Editing a nanobody against an archaeal cyclic nucleotide-binding domain

The target is a cyclic nucleotide-binding domain-containing protein from Candidatus Woesearchaeota archaeon.

Target sequence: MQGLFEFIFEEPSERQLRQEIHKTILFNNLTSKELRLVSQKVSVRTFTKGQHVFFEGDAGSALYLILKGSIHIVWHSEGKIIPVTKLSQGMFFGELALVEDLPRSASAVVLEDATLAFLFRHDVEKLVHYHPKVGNKLLWNLSKVLARRLRAMNDRARRP

Starting nanobody, numbered sequentially along the chain: QVQLVESGGGLVQAGGSLRLSCGASGTTFIINLMGWYRQASGKQRELVASIIIDGITTYADSVKGRFTISRDNAKNTVYLQMNSLKPEDTAVYYCKAARAFGSFPIPYWGQGTQVTVSS

All structures and binding outcomes here were computed, and none was measured.

The first mutant combined F29D in CDR1 with A100H, G102Q and P107L in CDR3. On the target, Phe29 had rested against Ala152 and Asp155, Ala100 against Thr85 and Pro107 against Trp75, while Gly102 grazed Thr85 and Arg149. Bearing these substitutions, the binder was predicted to bind far less strongly. No reliable pose emerged, so crowding by the larger CDR3 side chains or repulsion from target Asp155 were only possibilities.

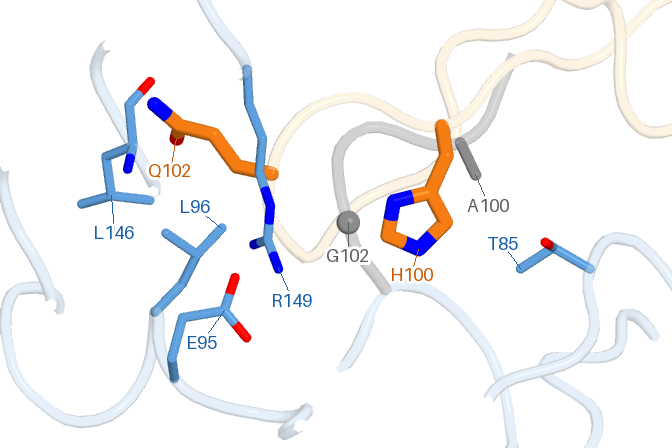
A100H and G102Q laid onto the earlier pose near target Thr85, Glu95 and Arg149, with old side chains gray, new ones orange and target residues blue. Throughout, dashed lines are the polar contacts of just the one model drawn; a bond that most other predictions lack is treated as absent in the text.

Another mutant of the starting design carried G26Y, N32S, F101W and S103F. Gly26 had skimmed target Asp155 and Arg156, and Asn32 had hydrogen-bonded to Thr85. Phe101 had lain on target Leu146, Arg149 and Met153, and Ser103 on Ile73 and Phe93, with a hydrogen bond to the Gly94 backbone. The modelled grip loosened drastically. Again the pose was uncertain; the added bulk may not have fitted, but no single edit could be blamed.

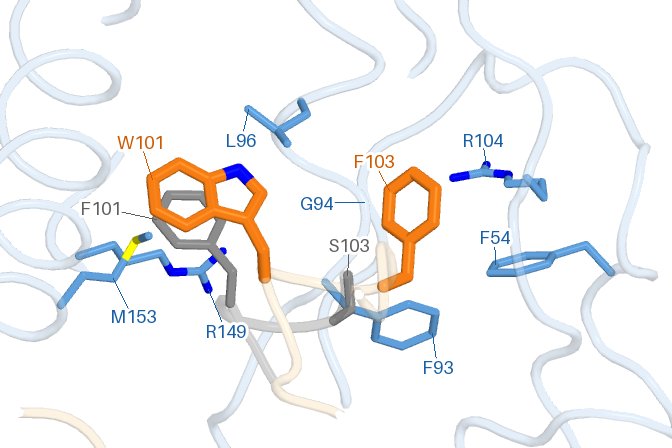
S103F and F101W with target Phe54, Phe93, Gly94, Arg149 and Met153.

T27S and P107A came next. Thr27 had hydrogen-bonded to target Asp155, and Pro107 had leaned on Trp75. By the model's reckoning, this was a weaker binder than the running best. Ala107 still reached Trp75, but Ser27 made no lasting contact and neighbouring Thr28 also lost its bonds to Asp155, hinting at a disturbed CDR1.

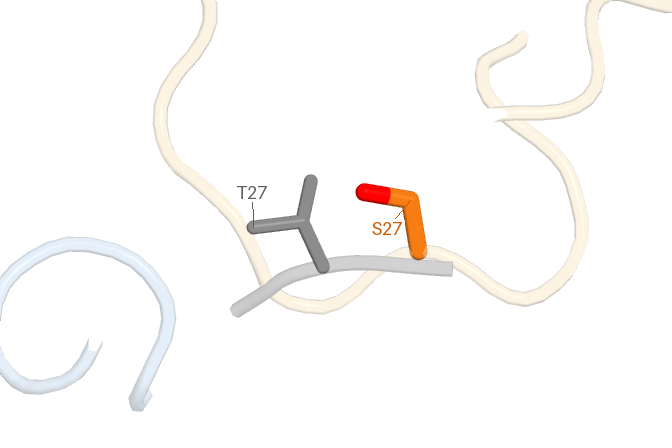
T27S, with the old binder laid onto the new pose and no target residue close enough to draw.

N32D and L33F changed the end of CDR1, where Asn32 had bonded to target Thr85 and Leu33 had met Trp75, Ile82 and Val84. With these substitutions, the binder was predicted to bind more strongly, and it became the running best. Both new residues kept the same partners. Phenylalanine may have filled the hydrophobic patch better, or aspartate accepted a firmer hydrogen bond, but the two were not tested separately.

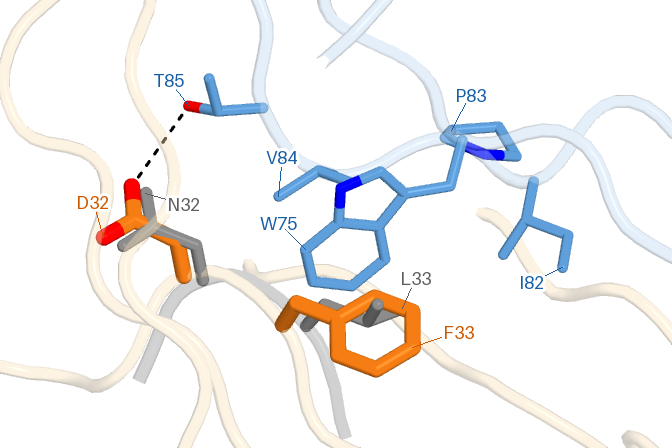
L33F and N32D with target Trp75, Ile82, Val84 and Thr85.

T28D replaced a threonine that had hydrogen-bonded to target Asp155 through both backbone and side chain. The computed grip neither tightened nor loosened appreciably, and the edit was left behind. Asp28 only brushed target Arg158 and Arg159, and binder Phe29 came off Asp155. Those hydrogen bonds therefore seemed dispensable, which weakened them as an explanation for the T27S and P107A result.

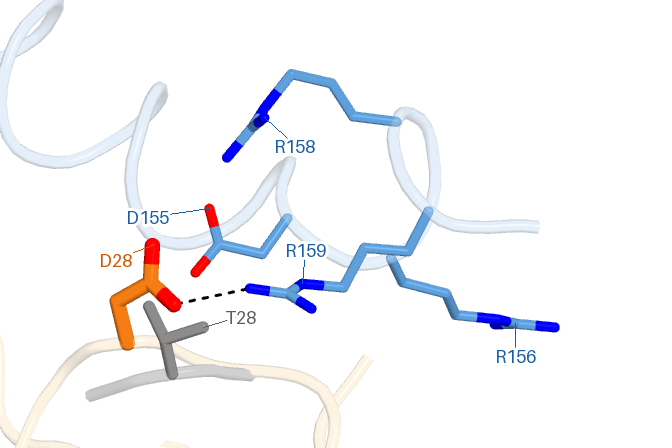
T28D with target Asp155, Arg156, Arg158 and Arg159.

S103D altered the CDR3 serine that sat against target Ile73 and Phe93 and bonded to the Gly94 backbone. The model judged this a stronger binder, making it the running best. Asp103 kept those contacts, reached target Phe54 and formed a salt bridge with Arg104. That charge pairing probably outweighed the nearby negative Glu95 and some packing lost by binder Phe29, Arg99 and Phe101.

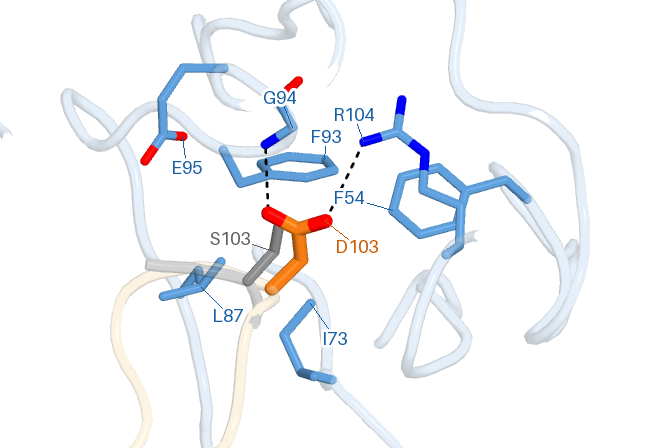
S103D with target Phe54, Ile73, Phe93, Gly94, Glu95 and Arg104.

F29W was paired with I56L in CDR2. By now Phe29 only grazed target Ala152, as Ile56 did His72 and Pro83. Carrying both, the binder had essentially unchanged predicted strength, so neither was kept. Trp29 settled on Ala152 and Leu56 on Pro83, while binder Phe104 left target Ser105. The small gains and the loss may have cancelled.

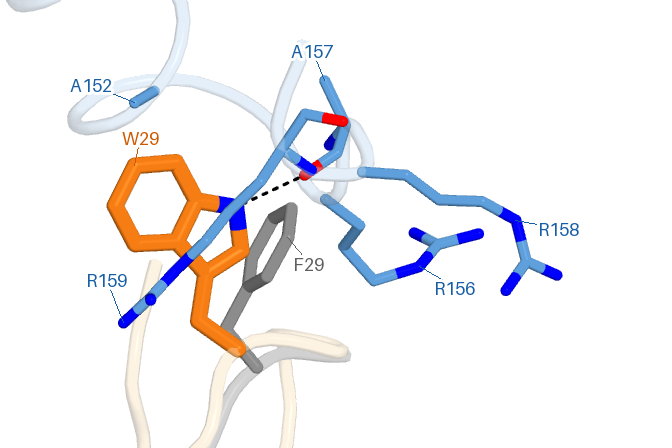
F29W with target Ala152, Arg156 and Ala157.

F104Y and Y108F added one hydroxyl to CDR3 and removed another. Phe104 had rested on target Leu96 and Ser105, whereas Tyr108 had no consistent partner. The predicted grip stayed about the same, and the running best stood. Tyr104 kept the same contacts and Phe108 gained none, suggesting that neither hydroxyl mattered much.

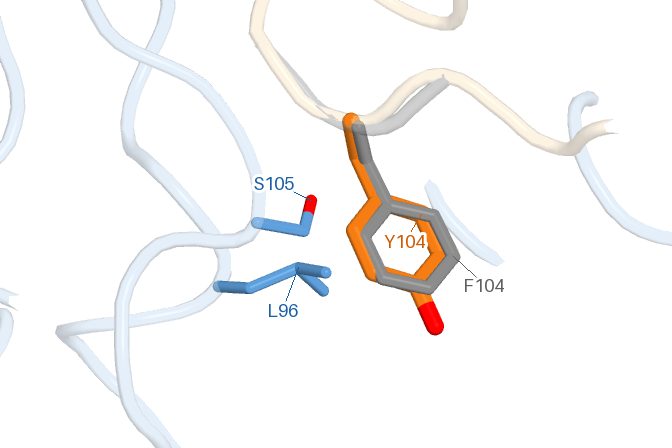
F104Y with target Leu96 and Ser105.

The next mutant combined the reversions F33L and D103S with I53S and P107A. Phe33 had covered target Trp75, Ile82 and Val84, and Asp103 had paired with Arg104. Pro107 had skimmed Trp75, and Ile53 had no steady partner. In the model this bound more weakly than the running best. Ala107 met Trp75 and Ser53 stayed unengaged, but Leu33 missed Ile82, and Ser103 lacked both the salt bridge and the Phe54 contact. Undoing parts of the earlier gains was the likeliest cause.

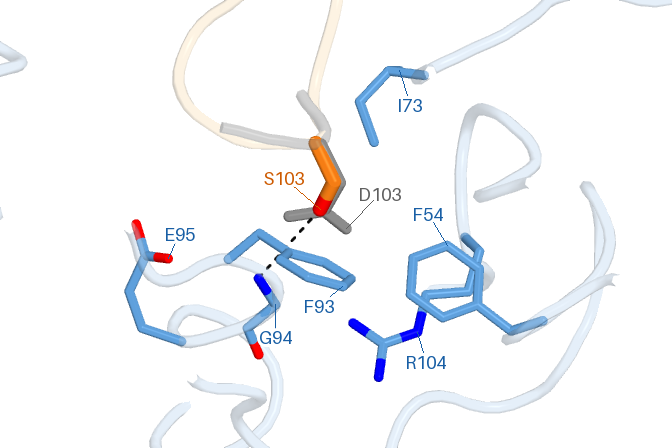
D103S with target Phe54, Ile73, Phe93, Gly94 and Arg104.

P105A removed a CDR3 proline that had pressed on target Trp75 and Ala106. With this substitution, the binder was expected to bind about as strongly as before, and it was not adopted. Ala105 merely brushed Trp75 and Val84, and binder Phe104 slipped off target Ser105. The proline's packing apparently contributed little.

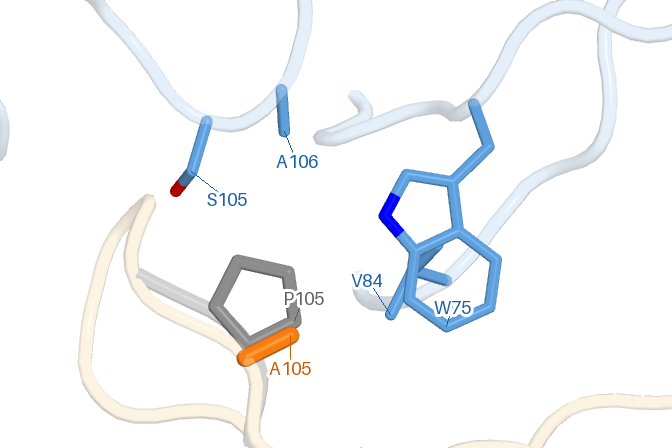
P105A with target Trp75, Val84, Ser105 and Ala106.

G26Y and F104M followed. Gly26 had grazed target Arg156 and Ala157, and Phe104 had lain on Leu96 and Ser105. The modelled grip barely moved, leaving the running best in place. Tyr26 leaned on Arg156 and Met104 retained only Leu96, while binder Phe29 and Pro105 picked up target Asp155 and Ile73, respectively. A flexible hydrophobic side chain seemed able to stand in for the ring at 104.

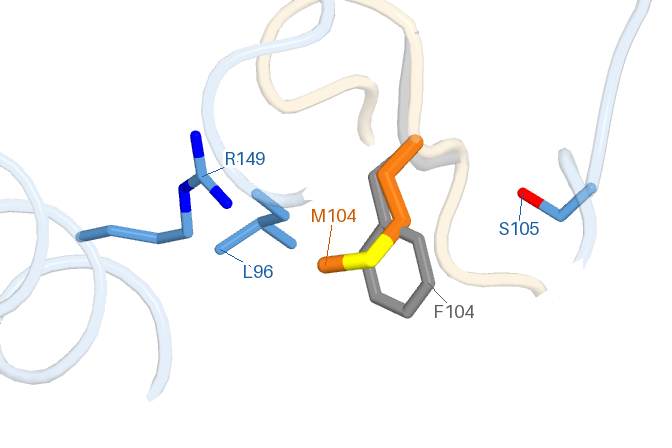
F104M with target Leu96, Ser105 and Arg149.

I56S, R99K, P105A and P107A were then made together. Ile56 had skimmed target His72 and Pro83, Arg99 no longer had a steady partner, Pro105 had touched Trp75 and Ala106, and Pro107 had grazed Trp75. The model rated this a stronger binder, and all four edits entered the running best. Ser56 packed against Pro83, and the unedited binder Asp54 gained a hydrogen bond to target His72 and contact with Lys86. Lys99 and Ala107 had no lasting contacts, Ala105 made only light ones, and binder Phe104 left target Ser105. A smaller residue at 56 may have let CDR2 approach more closely, though that edit was never isolated.

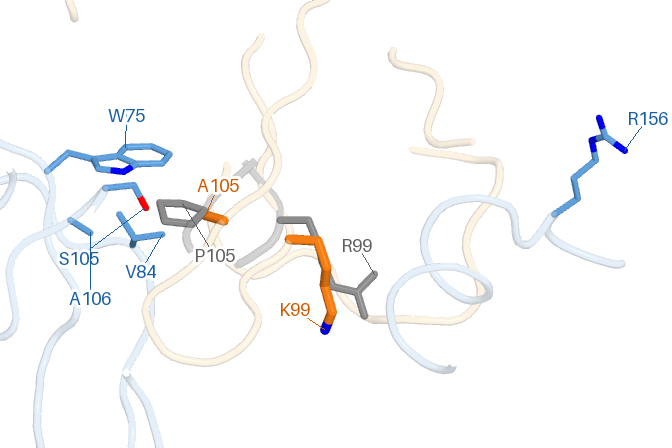
P105A and R99K with target Trp75, Val84, Ala106 and Arg156.

D103Y replaced the aspartate that lay among target Phe54, Ile73 and Phe93, bonded to Gly94 and paired with Arg104. Bearing tyrosine there, the binder was predicted to bind far less strongly. Tyr103 touched Ile73, Gly94 and Arg104 but made neither the hydrogen bond nor the salt bridge, and binder Phe104 lost target Leu96. Since serine had been tolerated here, bulk probably hurt as well as the missing charge.

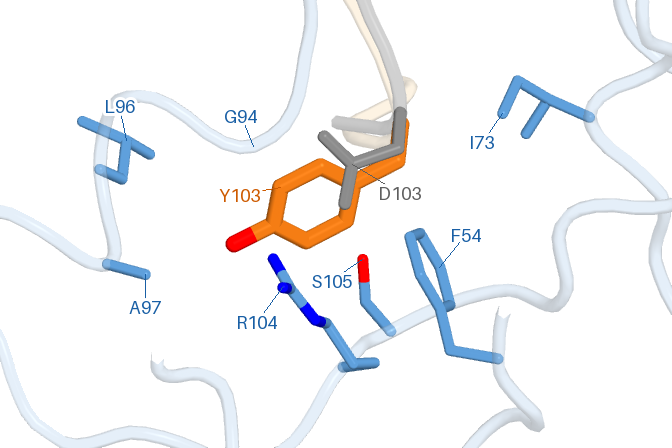
D103Y with target Phe54, Ile73, Gly94, Leu96 and Arg104.

G26D and Y59H changed two peripheral residues: Gly26 had brushed target Asp155, Arg156 and Ala157, and Tyr59 had brushed Lys80. The computed grip was much the same, and both edits were dropped. Asp26 found no steady partner and His59 still only skimmed Lys80, so both positions probably contributed little.

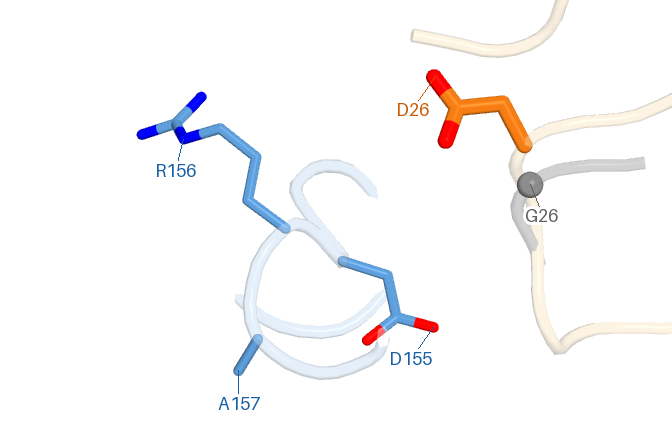
G26D with target Asp155, Arg156 and Ala157.

A100N changed the CDR3 alanine resting on target Thr85. By the model's reckoning, this was a far weaker binder than the running best. Asn100 still touched Thr85, but binder Asp103 came away from target Phe54, Ile73 and Phe93. New backbone hydrogen bonds, from binder Phe101 to target Arg149 and from Asp103 to target Ser105, evidently did not compensate. The larger side chain seemed to have pushed the loop out of its seat.

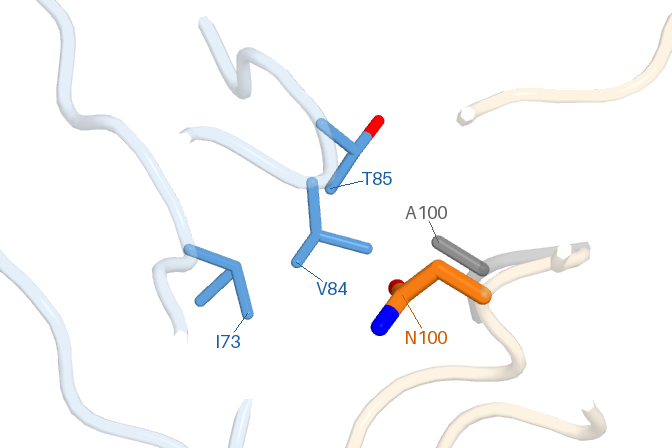
A100N with target Ile73, Val84 and Thr85.

T27M, S56D, K96L and F101Y spanned the three CDRs. On the target, Thr27 had grazed Arg156, Ser56 had met Pro83, Lys96 had lain along Trp75, and Phe101 had covered Arg149 and Met153. With these edits, predicted binding was weaker. Tyr101 kept its partners, while Met27 only brushed Asp155 and Leu96 only brushed Trp75. Asp56 bonded to target His72, and binder Asp54 lost both His72 and Lys86. Competition between the aspartates or poorer packing on Trp75 could have been responsible.

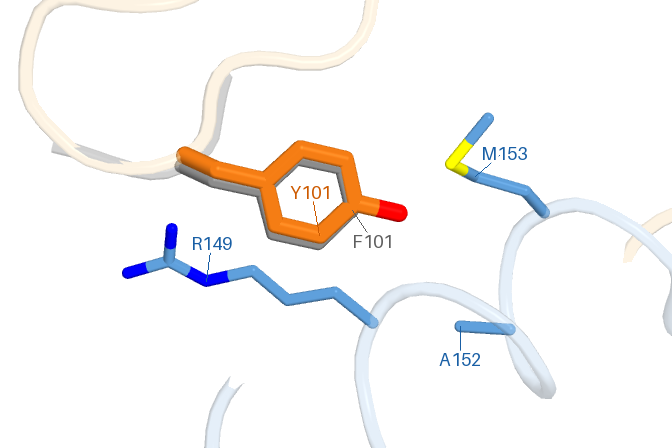
F101Y with target Arg149, Ala152 and Met153.

A100D and D103Y together replaced the alanine on target Thr85 and the aspartate paired with Arg104. The modelled grip loosened sharply. No dependable pose was found, so contacts could not explain it, but the result agreed with the separate effects of enlarging each position.

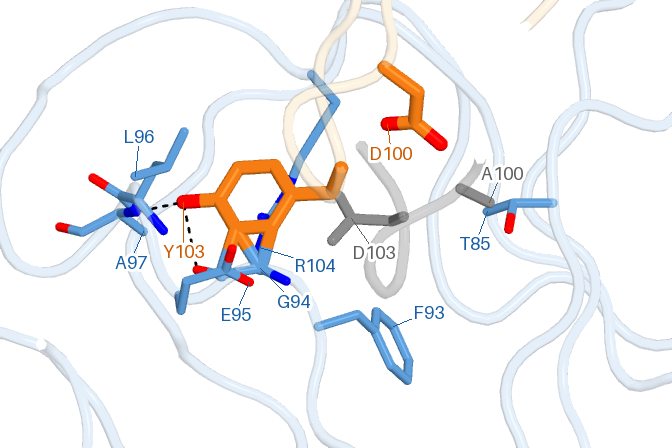
D103Y and A100D with target Thr85, Phe93, Gly94, Glu95 and Arg104.

D54N removed the charge from the CDR2 aspartate that bonded to target His72 and lay against Lys86. The model made this a far weaker binder than the running best. Asn54 barely reached either residue, and binder Ser56 came off target Pro83. With size almost unchanged, the carboxylate itself probably mattered, accepting a bond from the histidine while sitting near the positive lysine.

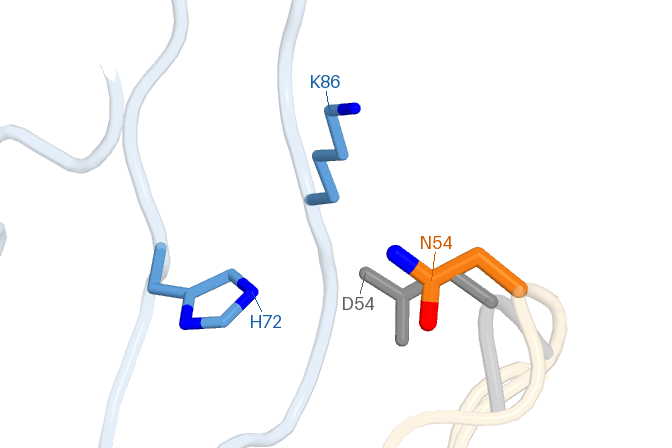
D54N with target His72 and Lys86.

The best design overall carried N32D, L33F, I56S, R99K, S103D, P105A and P107A. It had a confidently modelled interface and was predicted to bind far more strongly than the starting nanobody.

Final sequence: QVQLVESGGGLVQAGGSLRLSCGASGTTFIIDFMGWYRQASGKQRELVASIIIDGSTTYADSVKGRFTISRDNAKNTVYLQMNSLKPEDTAVYYCKAAKAFGDFAIAYWGQGTQVTVSS

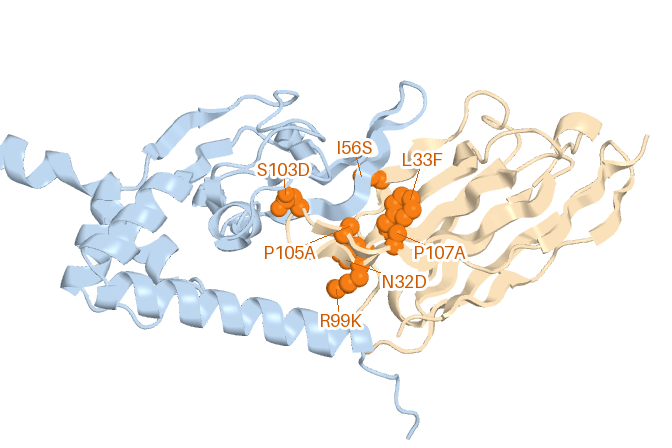
The final complex, with the target pale blue, the binder pale orange and side chains that differ from the start as orange spheres.

For this target, the predictions favored aspartate at binder position 103, bonding to target Gly94 and Arg104, and aspartate at 54, beside target His72 and Lys86. They favored a small residue at 100, against target Thr85, and the pairing of binder Asp32 and Phe33 over target Thr85, Trp75, Ile82 and Val84. The best design also held an aromatic ring at 101 on target Arg149 and Met153, a hydrophobic side chain at 104 on target Leu96, and serine at 56, though their individual contributions were less clear. Changes at binder positions 26, 28, 59 and 108 appeared tolerable but unrewarding. What the predictions most clearly disfavored was enlarging position 100, putting an aromatic ring at 103, or removing the charge at 54.